Substitutions in a nanobody directed at a DUF7674 domain-containing protein

The binder covers a helical surface of the target, a DUF7674 domain-containing protein from Gammaproteobacteria. On this surface, phenylalanine and methionine side chains lie among acidic and other polar residues. All structures and effects described here are computed predictions, judged at the binding interface, and none has been measured.

Target sequence: MIDKEDAIKRLVKAYPYYLDELQRSMSSFLGGEGEILWFMMISSALSTAVTNSFTSNNYEFSDALFLEIENLIENGSQEVSDIVCTGFLESMQNQTKLPSRYWAPLLGKRATDFCKAMDDFHGVKTEGLVCYKA

Starting nanobody (VHH) sequence: EVQLLESGGGLVQPGGSLRLSCAASGRVSRIYLMAWFRQAPGKERELVSEIKRDGDTKYADSVKGRFTISRDNSKNTLYLQMNSLKPEDTAVYYCNALVSESREYGAYWGQGTLVTVSS

This is the structural model for those sequences.
């Protein structure tokens, strides 16, 4: 299974703008005892990188990124899968100002299913989600 | 395969208090989020309060300072302490949960418990 460190390496390789954001925000990912805040490293930095790029009409590497998102949900450790879903995807649904129609169609089946479950939980609808067959 | 059972609703005078409980049972690996929603007659269902597995909470503005959400992860039970109740709090209160099972997430809802605040 893919652990947290490998997940970050894979995301950096798939989406270079994520590395730029990690370097810009490095100190924000350390806790009060110097521990690495893995949730913040994956959720906040990645969603910021995507939002900034898409807001600037830059969609380069987006297919590779969302392919890796699917891989991490399926083949990551439980912790990695949770951080990708409840950190990154939830941030894209609930915190970014980027309209969901720009990123939701790019999601694979696993990510789409999570976003639909979150929609059901909150009683809302994320525009642009694709209908996948079971 | 997850069942949520609310209890603790009833009739109470304005200014009174009630404590709602929601017990989760069935095939749960992890409950990520739990929340209370409410629906008054003729109105849309609205979020009252939400609590994450790590204890982080969120409240609707209309209930801040009067309601307190909490959860007991060892018993898979959600609570809502409602103080200083007002007639506008009258509604059916629903518990829901976002549950992770084998890397799939699903939302589950209880049947609801009626709270009536009236003189």
């Amino acid at each position: 299974m893919i652990d947290k460190e490998d997940a970050i390496k894979r995301l950096v390789k798939a989406y270079p703008y994520y590395l730029d954001e990690l370097q810009r925000s490095m100190s924000s990912f350390l806790g009060g005892e110097g521990e690495i805040l893995w949730f913040m490293m994956i959720s906040s930095a990645l969603s910021t990188a995507v939002t900034n790029s898409f807001t600037s009409n830059n969609y380069e590497f987006s297919d590779a990124l969302f392919l890796e998102i699917e891989n991490l949900i399926e083949n990551g450790s439980q912790e990695v899968s949770d951080i990708v879903c409840t950190g990154f995807l939830e941030s894209m649904q609930n915190q970014t100002k980027l309209p969901s129609r720009y990123w939701a169609p790019l999601l694979g089946k696993r990510a789409t299913d999570f976003c639909k479950a979150m929609d059901d939980f909150h009683g809302v609808k994320t525009e642009g989600l694709v209908c996948y067959k079971a | 395969e997850v069942q949520l059972l609310e209890s603790g609703g009833g009739l109470v005078q304005p200014g009174g208090s009630l404590r709602l409980s929601c017990a989760a049972s069935g095939r749960v690996s992890r409950i990520y989020l739990m929340a209370w929603f409410r629906q008054a007659p003729g109105k849309e269902r609205e979020l009252v309060s939400e609590i994450k597995r790590d204890g982080d909470t969120k409240y609707a503005d209309s209930v801040k300072g009067r309601f307190t959400i909490s959860r007991d992860n060892s018993k898979n039970t959600l609570y809502l302490q409602m103080n200083s109740l007002k007639p506008e709090d009258t509604a059916v209160y629903y518990c829901n949960a976002l549950v992770s099972e084998s890397r799939e997430y699903g939302a589950y809802w209880g049947q609801g418990t009626l709270v009536t605040v009236s003189s």

Residues are numbered sequentially along each chain, not by an antibody scheme. Each mutant is made from, and compared with, the best design up to that point, called the working design. Substitutions are always in the binder.

The first mutant is R103S. In CDR3, R103 hydrogen-bonds to the backbone of target I73 and G76. After R103S, the binder likely binds far more loosely, and it can no longer be placed reliably on the target. Serine is probably too short to stand in for arginine, which carries its hydrogen-bond donors and positive charge at the end of a long arm.

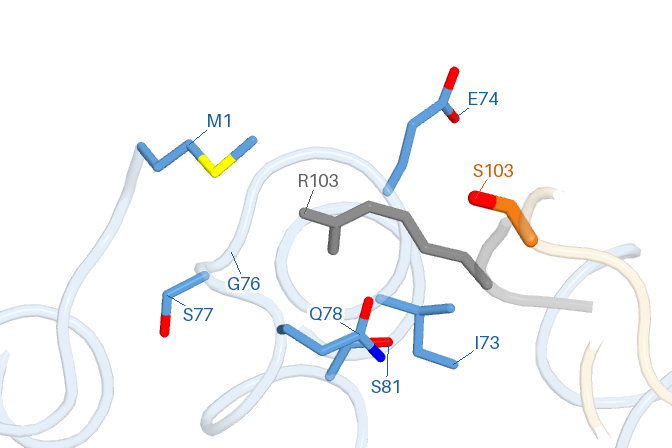
R103S, overlaid on the earlier pose near target I73, E74 and G76, with the old side chain gray, the new one orange and target residues blue. In every panel, a dashed line is a polar contact in that particular model; a bond that most other predictions lack is treated as absent in the text.

A97W/A107M changes two CDR3 alanines: A97 only grazes target F121, while A107 rests against target D120 and F121. Relative to the working design, the pair is predicted to make the interaction much weaker. No dependable binding geometry emerges. Added bulk may crowd the fit around F121 or distort the loop, but the two substitutions cannot be separated.

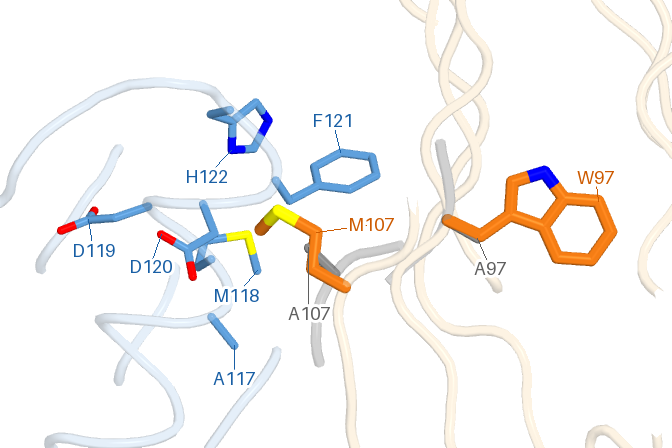
A97W/A107M, overlaid on the earlier pose, with target residues A117 to H122.

In L33V/N96I, the CDR1 residue L33 starts out against target M118 and F121, and the CDR3 residue N96 both contacts F121 and hydrogen-bonds to its backbone. The computed verdict on this mutant is strongly detrimental, and its position on the target is uncertain. Valine has less reach than leucine, and isoleucine has no amide to donate a hydrogen bond, so either could loosen the hold on F121.

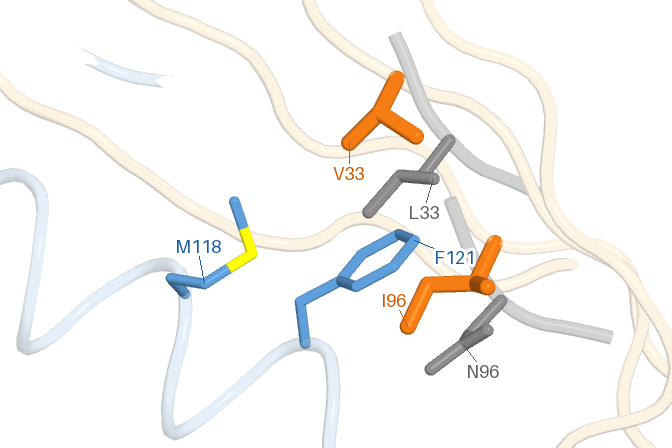
L33V/N96I beside target M118 and F121.

V99A shortens a CDR3 residue that has no persistent contact with the target. In the prediction, this mutant seems to bind more strongly than the working design. A99 is likewise out of contact, but elsewhere binder E50 now meets target F121, binder L98 meets target F114, and binder R103 meets target S81. The effect is presumably indirect, with the smaller side chain letting CDR3 settle more closely. V99A is carried forward.

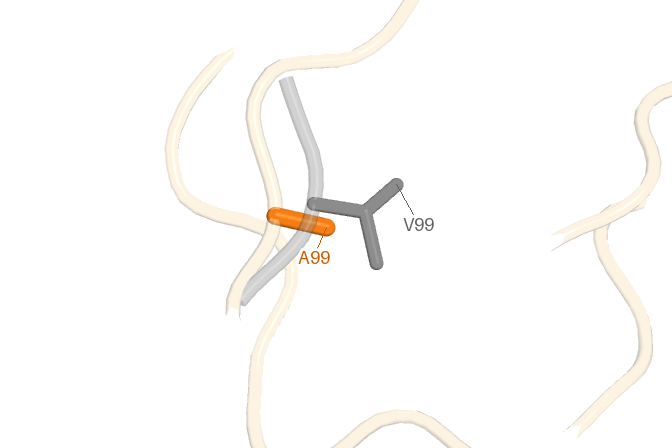
V99A, with no target residue near enough to be drawn.

E50Q alters CDR2, where E50 lies against target F121 and hydrogen-bonds to target H122. For binding to the target, the substitution is predicted to be very harmful, and the complex has no trustworthy arrangement. Glutamine is nearly the same size as glutamate, which points to the charge. A carboxylate may be the better partner for the histidine, or may help to position the binder's nearby K52.

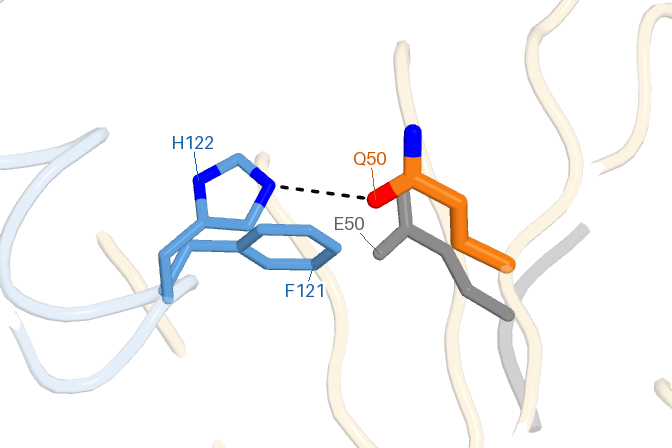
E50Q with target F121 and H122.

R30S replaces a CDR1 arginine that forms a salt bridge with target D82. This mutant's modelled binding is far weaker than that of the working design. S30 merely brushes target Q78. Binder E50 leaves target F121 and comes close to the like charge of target E90, binder R103 loses its packing on target S81, and binder Y105 loses its hydrogen bond to the S81 backbone. Position 30 appears to need enough reach to engage D82, and losing that anchor may shift the whole binder.

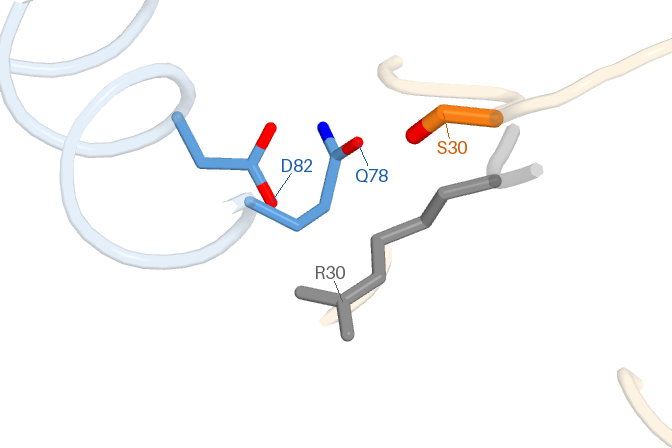
R30S near target Q78 and D82.

L33E/M34L changes adjacent CDR1 residues, with L33 lying on target M118 and F121 and M34 only skimming F121. After these substitutions, the binder is expected to bind much more loosely, and no convincing complex is found. Burying a carboxylate against methionine and phenylalanine would be costly, which makes L33E the likelier cause, although M34L is not tested alone.

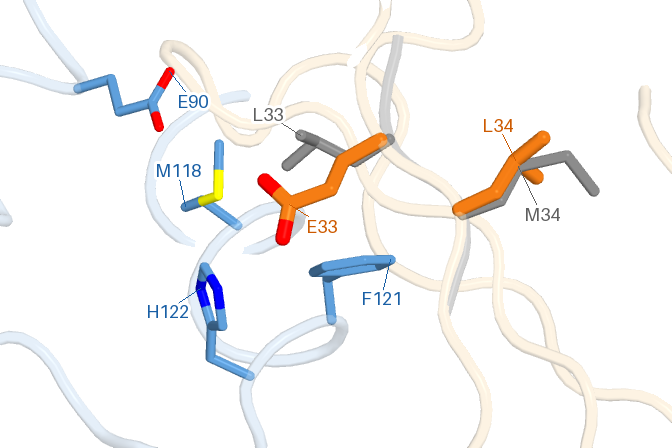
L33E/M34L, overlaid on the earlier pose, with target E90, M118, F121 and H122.

R103D reverses the charge of the CDR3 arginine, which in the working design touches target M1 and S81 and hydrogen-bonds to the backbone of target G76. The substitution makes the predicted interaction far weaker and leaves the binder's placement unresolved. Aspartate cannot donate to a backbone carbonyl, and it brings negative charge near target E74. Together with R103S, this suggests a need for a long, positively charged donor.

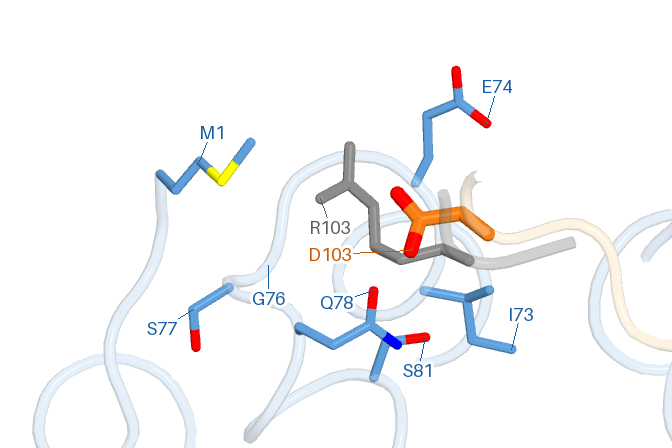
R103D, overlaid on the earlier pose, with target M1, I73, E74, G76 and S81.

Y32R/S102D/Y105H spans two loops. In CDR1, Y32 hydrogen-bonds to target D82 and lies against D82 and T86. In CDR3, S102 grazes target Q78, while Y105 hydrogen-bonds to target S81 and D82 and rests on target C85 and F114. The calculation rates this mutant as severely detrimental and gives it no reliable orientation. Exchanging both tyrosines for more polar residues may uncover nonpolar surface, and D102 adds charge near an acidic region. Their separate effects are unknown.

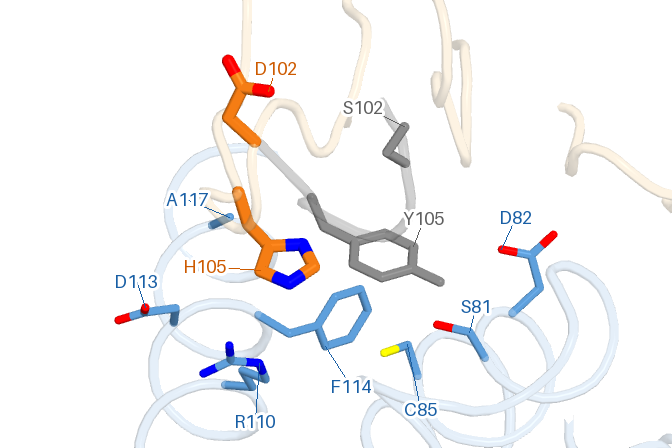
Y105H and S102D of the triple mutant, with target S81, D82, C85 and F114.

R30K/Y105F makes two conservative substitutions, at the arginine paired with target D82 and the tyrosine that hydrogen-bonds to target S81 and D82. The mutant is predicted to bind far less strongly than the working design, with no well-defined docking position. Lysine keeps the charge but offers a different hydrogen-bonding geometry, and phenylalanine lacks the hydroxyl. Disturbing both links to D82 at once may leave that residue poorly held.

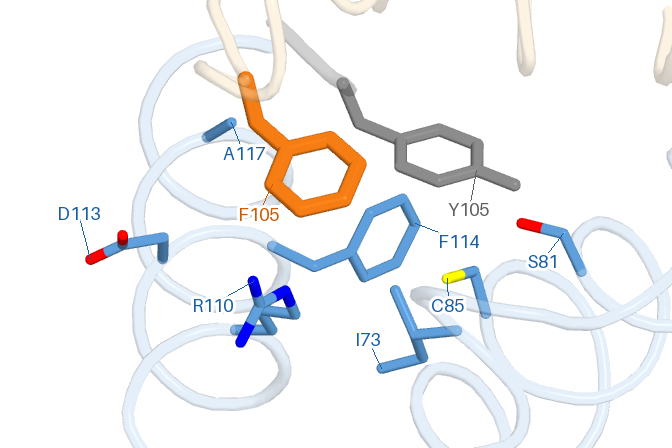
Y105F of the R30K/Y105F mutant, with target S81, C85, R110, D113 and F114.

Y32H/L98Y/Y105L replaces Y32, which sits on target D82 and T86, and Y105, which covers target C85 and F114. It also replaces L98, a CDR3 residue nestled among target F114, A117, M118 and F121. The combination is computed to be very harmful to binding, and the binder finds no secure position. Tyrosine may be too large for the space at position 98, while both original tyrosine rings are lost, so no single cause can be assigned.

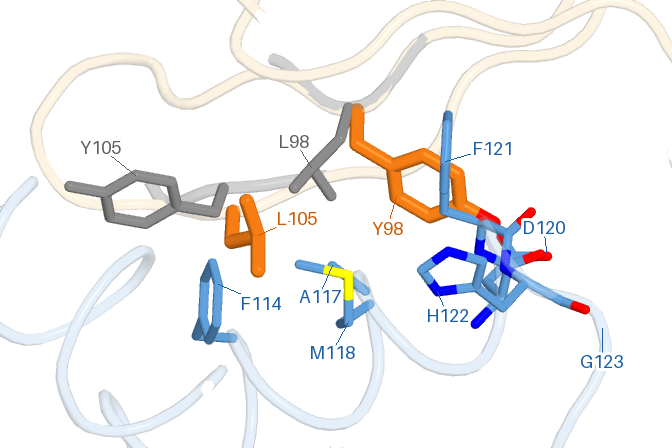
L98Y and Y105L of the triple mutant, overlaid on the earlier pose, with target F114, A117, M118 and F121.

R30Y/R53S/Y105F again alters R30, the salt-bridge partner of target D82, and Y105, which hydrogen-bonds to target S81 and D82. The third residue, R53 in CDR2, has no lasting target contact. Here, predicted binding is stronger than that of the working design. Y30 lies along target Q78 and D82 and hydrogen-bonds to D82, as S53 also does. F105 rests on target R110, D113 and F114, while binder Y32 trades its hydrogen bond to D82 for one to S81 and gains contact with F114. These gains come despite binder N96 and R103 losing hydrogen bonds to the target backbone, and binder E50 nearing the like charge of target E90.

Since Y105F also appears in R30K/Y105F, its effect seems to depend on its companions. The hydroxyl may become dispensable once other residues satisfy S81 and D82. No substitution can be credited alone, and all three are carried forward.

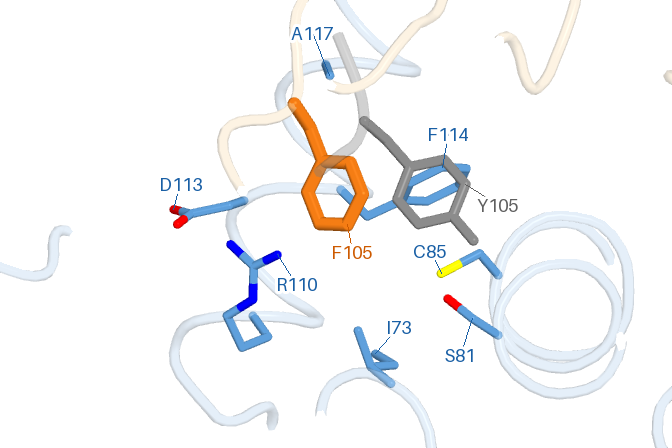
Y105F of the R30Y/R53S/Y105F mutant, with target I73, R110, D113 and F114.

In Y32F/M34V/N96A, the original Y32 hydrogen-bonds to target Q78 and S81 and lies against target D82, C85, T86 and F114. M34 skims target F121, and N96 presses on it. With these substitutions, the binder likely binds far more loosely. F32 keeps C85, T86 and F114 but loses the hydrogen bonds and the D82 contact. V34 is out of contact, and A96 still touches F121. Binder F37 gains contact with F121, while binder K52 loses its hydrogen bond to the T86 backbone and binder A107 leaves target D120. The missing hydroxyl is a plausible cause, though it is not isolated.

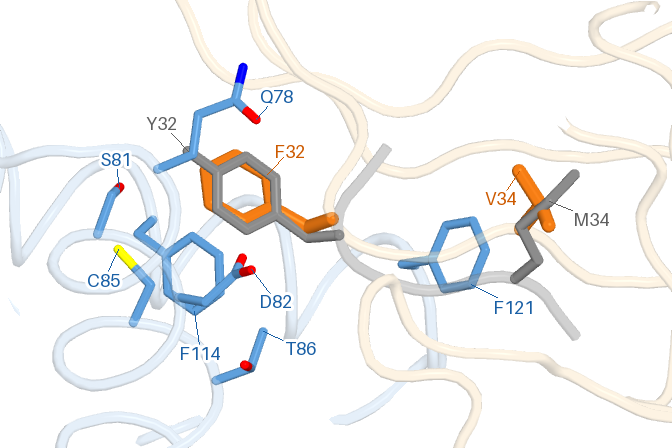
Y32F and M34V of the triple mutant, with target Q78, S81, C85, T86, F114 and F121.

S29D/E101V changes one residue in CDR1 and one in CDR3, neither in regular contact with the target. Relative to the working design, the pair makes the modelled interaction stronger. The new side chains also stay clear of the target, so the contacts do not explain the gain. Both substitutions are carried forward.

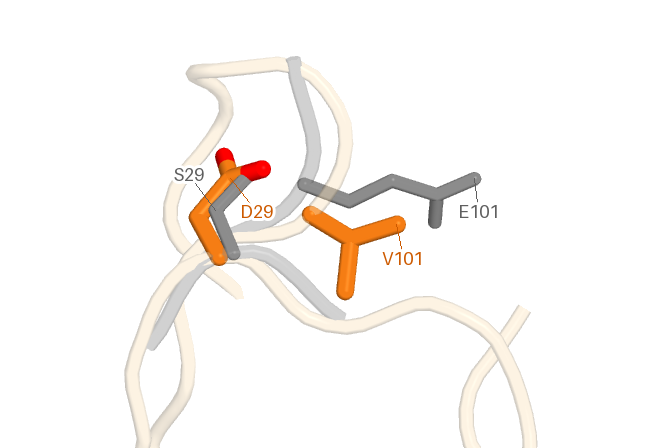
S29D/E101V, with no target residue within drawing distance.

Y32M removes the ring that hydrogen-bonds to target Q78 and S81 and covers target D82, C85, T86 and F114. The predicted effect is strongly detrimental. M32 retains only C85 and F114. Binder Y30 abandons D82 for a hydrogen bond to S81, and binder E50 loses contact with target F121. A flexible nonpolar chain apparently cannot replace tyrosine's broad face and hydroxyl, which may also keep Y30 in place.

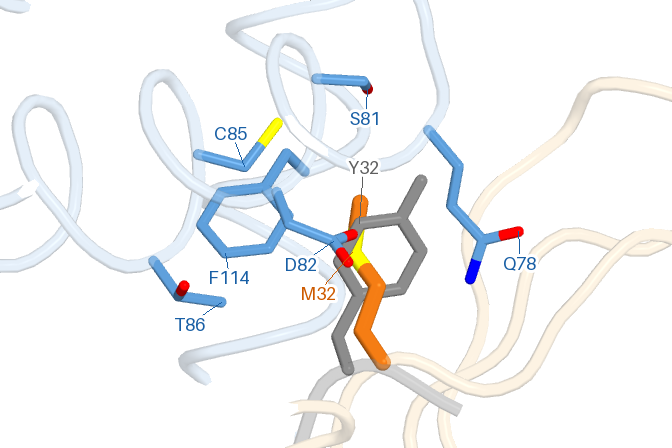
Y32M among target Q78, S81, D82, C85, T86 and F114.

Y32S/K58Q/G106Y changes the same tyrosine, together with K58 in CDR2, which forms a salt bridge with target E90, and G106 in CDR3, which brushes target A117. This mutant appears, by calculation, to bind much less strongly than the working design. S32 hydrogen-bonds to target D82 but supplies none of the ring's packing, Q58 makes no steady contact, and Y106 still only brushes A117. Binder L33 and K52 both lose target T86. New hydrogen bonds from binder R103 to the backbone of target I73, E74 and G76 do not compensate. The loss of the ring and of the salt bridge may both contribute.

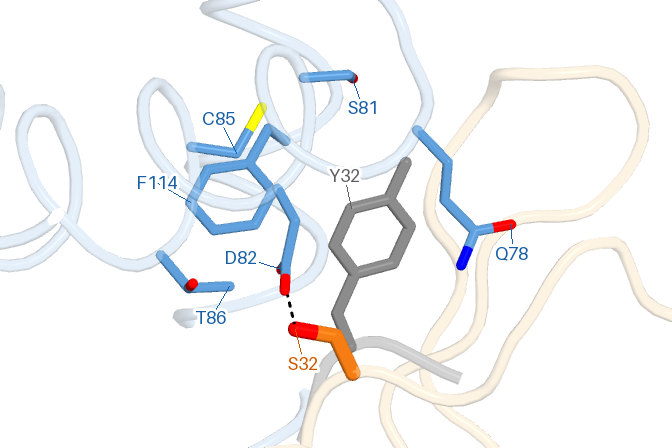
Y32S of the triple mutant, with target Q78, S81, D82, C85, T86 and F114.

The best design overall carries S29D/R30Y/R53S/V99A/E101V/Y105F. It is predicted to bind far better than the starting nanobody, and its interface is modelled with confidence.

Final sequence: EVQLLESGGGLVQPGGSLRLSCAASGRVDYIYLMAWFRQAPGKERELVSEIKSDGDTKYADSVKGRFTISRDNSKNTLYLQMNSLKPEDTAVYYCNALASVSREFGAYWGQGTLVTVSS

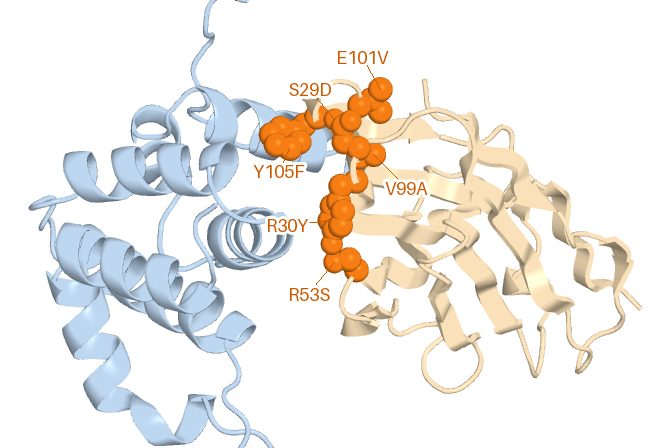
The whole final complex, with the target pale blue, the binder pale orange and the side chains that differ from the start as orange spheres.

The predictions favor a binder that covers target F114, M118 and F121 with closely fitting nonpolar side chains: leucines at binder positions 33 and 98, alanines at 35 and 107, and phenylalanine at 105 when accompanied by Y30 and S53. Around target Q78, S81 and D82, they favor hydroxyl groups from binder Y30, Y32 and S53, with Y32 also laying its ring over target C85, T86 and F114. At the edges, the preferred design keeps E50 for target H122, K52 and K58 for target E90, N96 for the backbone of target F121, and R103 for target E74. Outside the contact surface, alanine at binder position 99 and the D29/V101 pair are also favored.

Single substitutions argue against a short side chain at binder position 30 or 103, a neutral amide at 50 and methionine at 32. Combined mutants, less conclusively, argue against other replacements of Y32, a charge at 33, and extra bulk at 97, 98 or 107.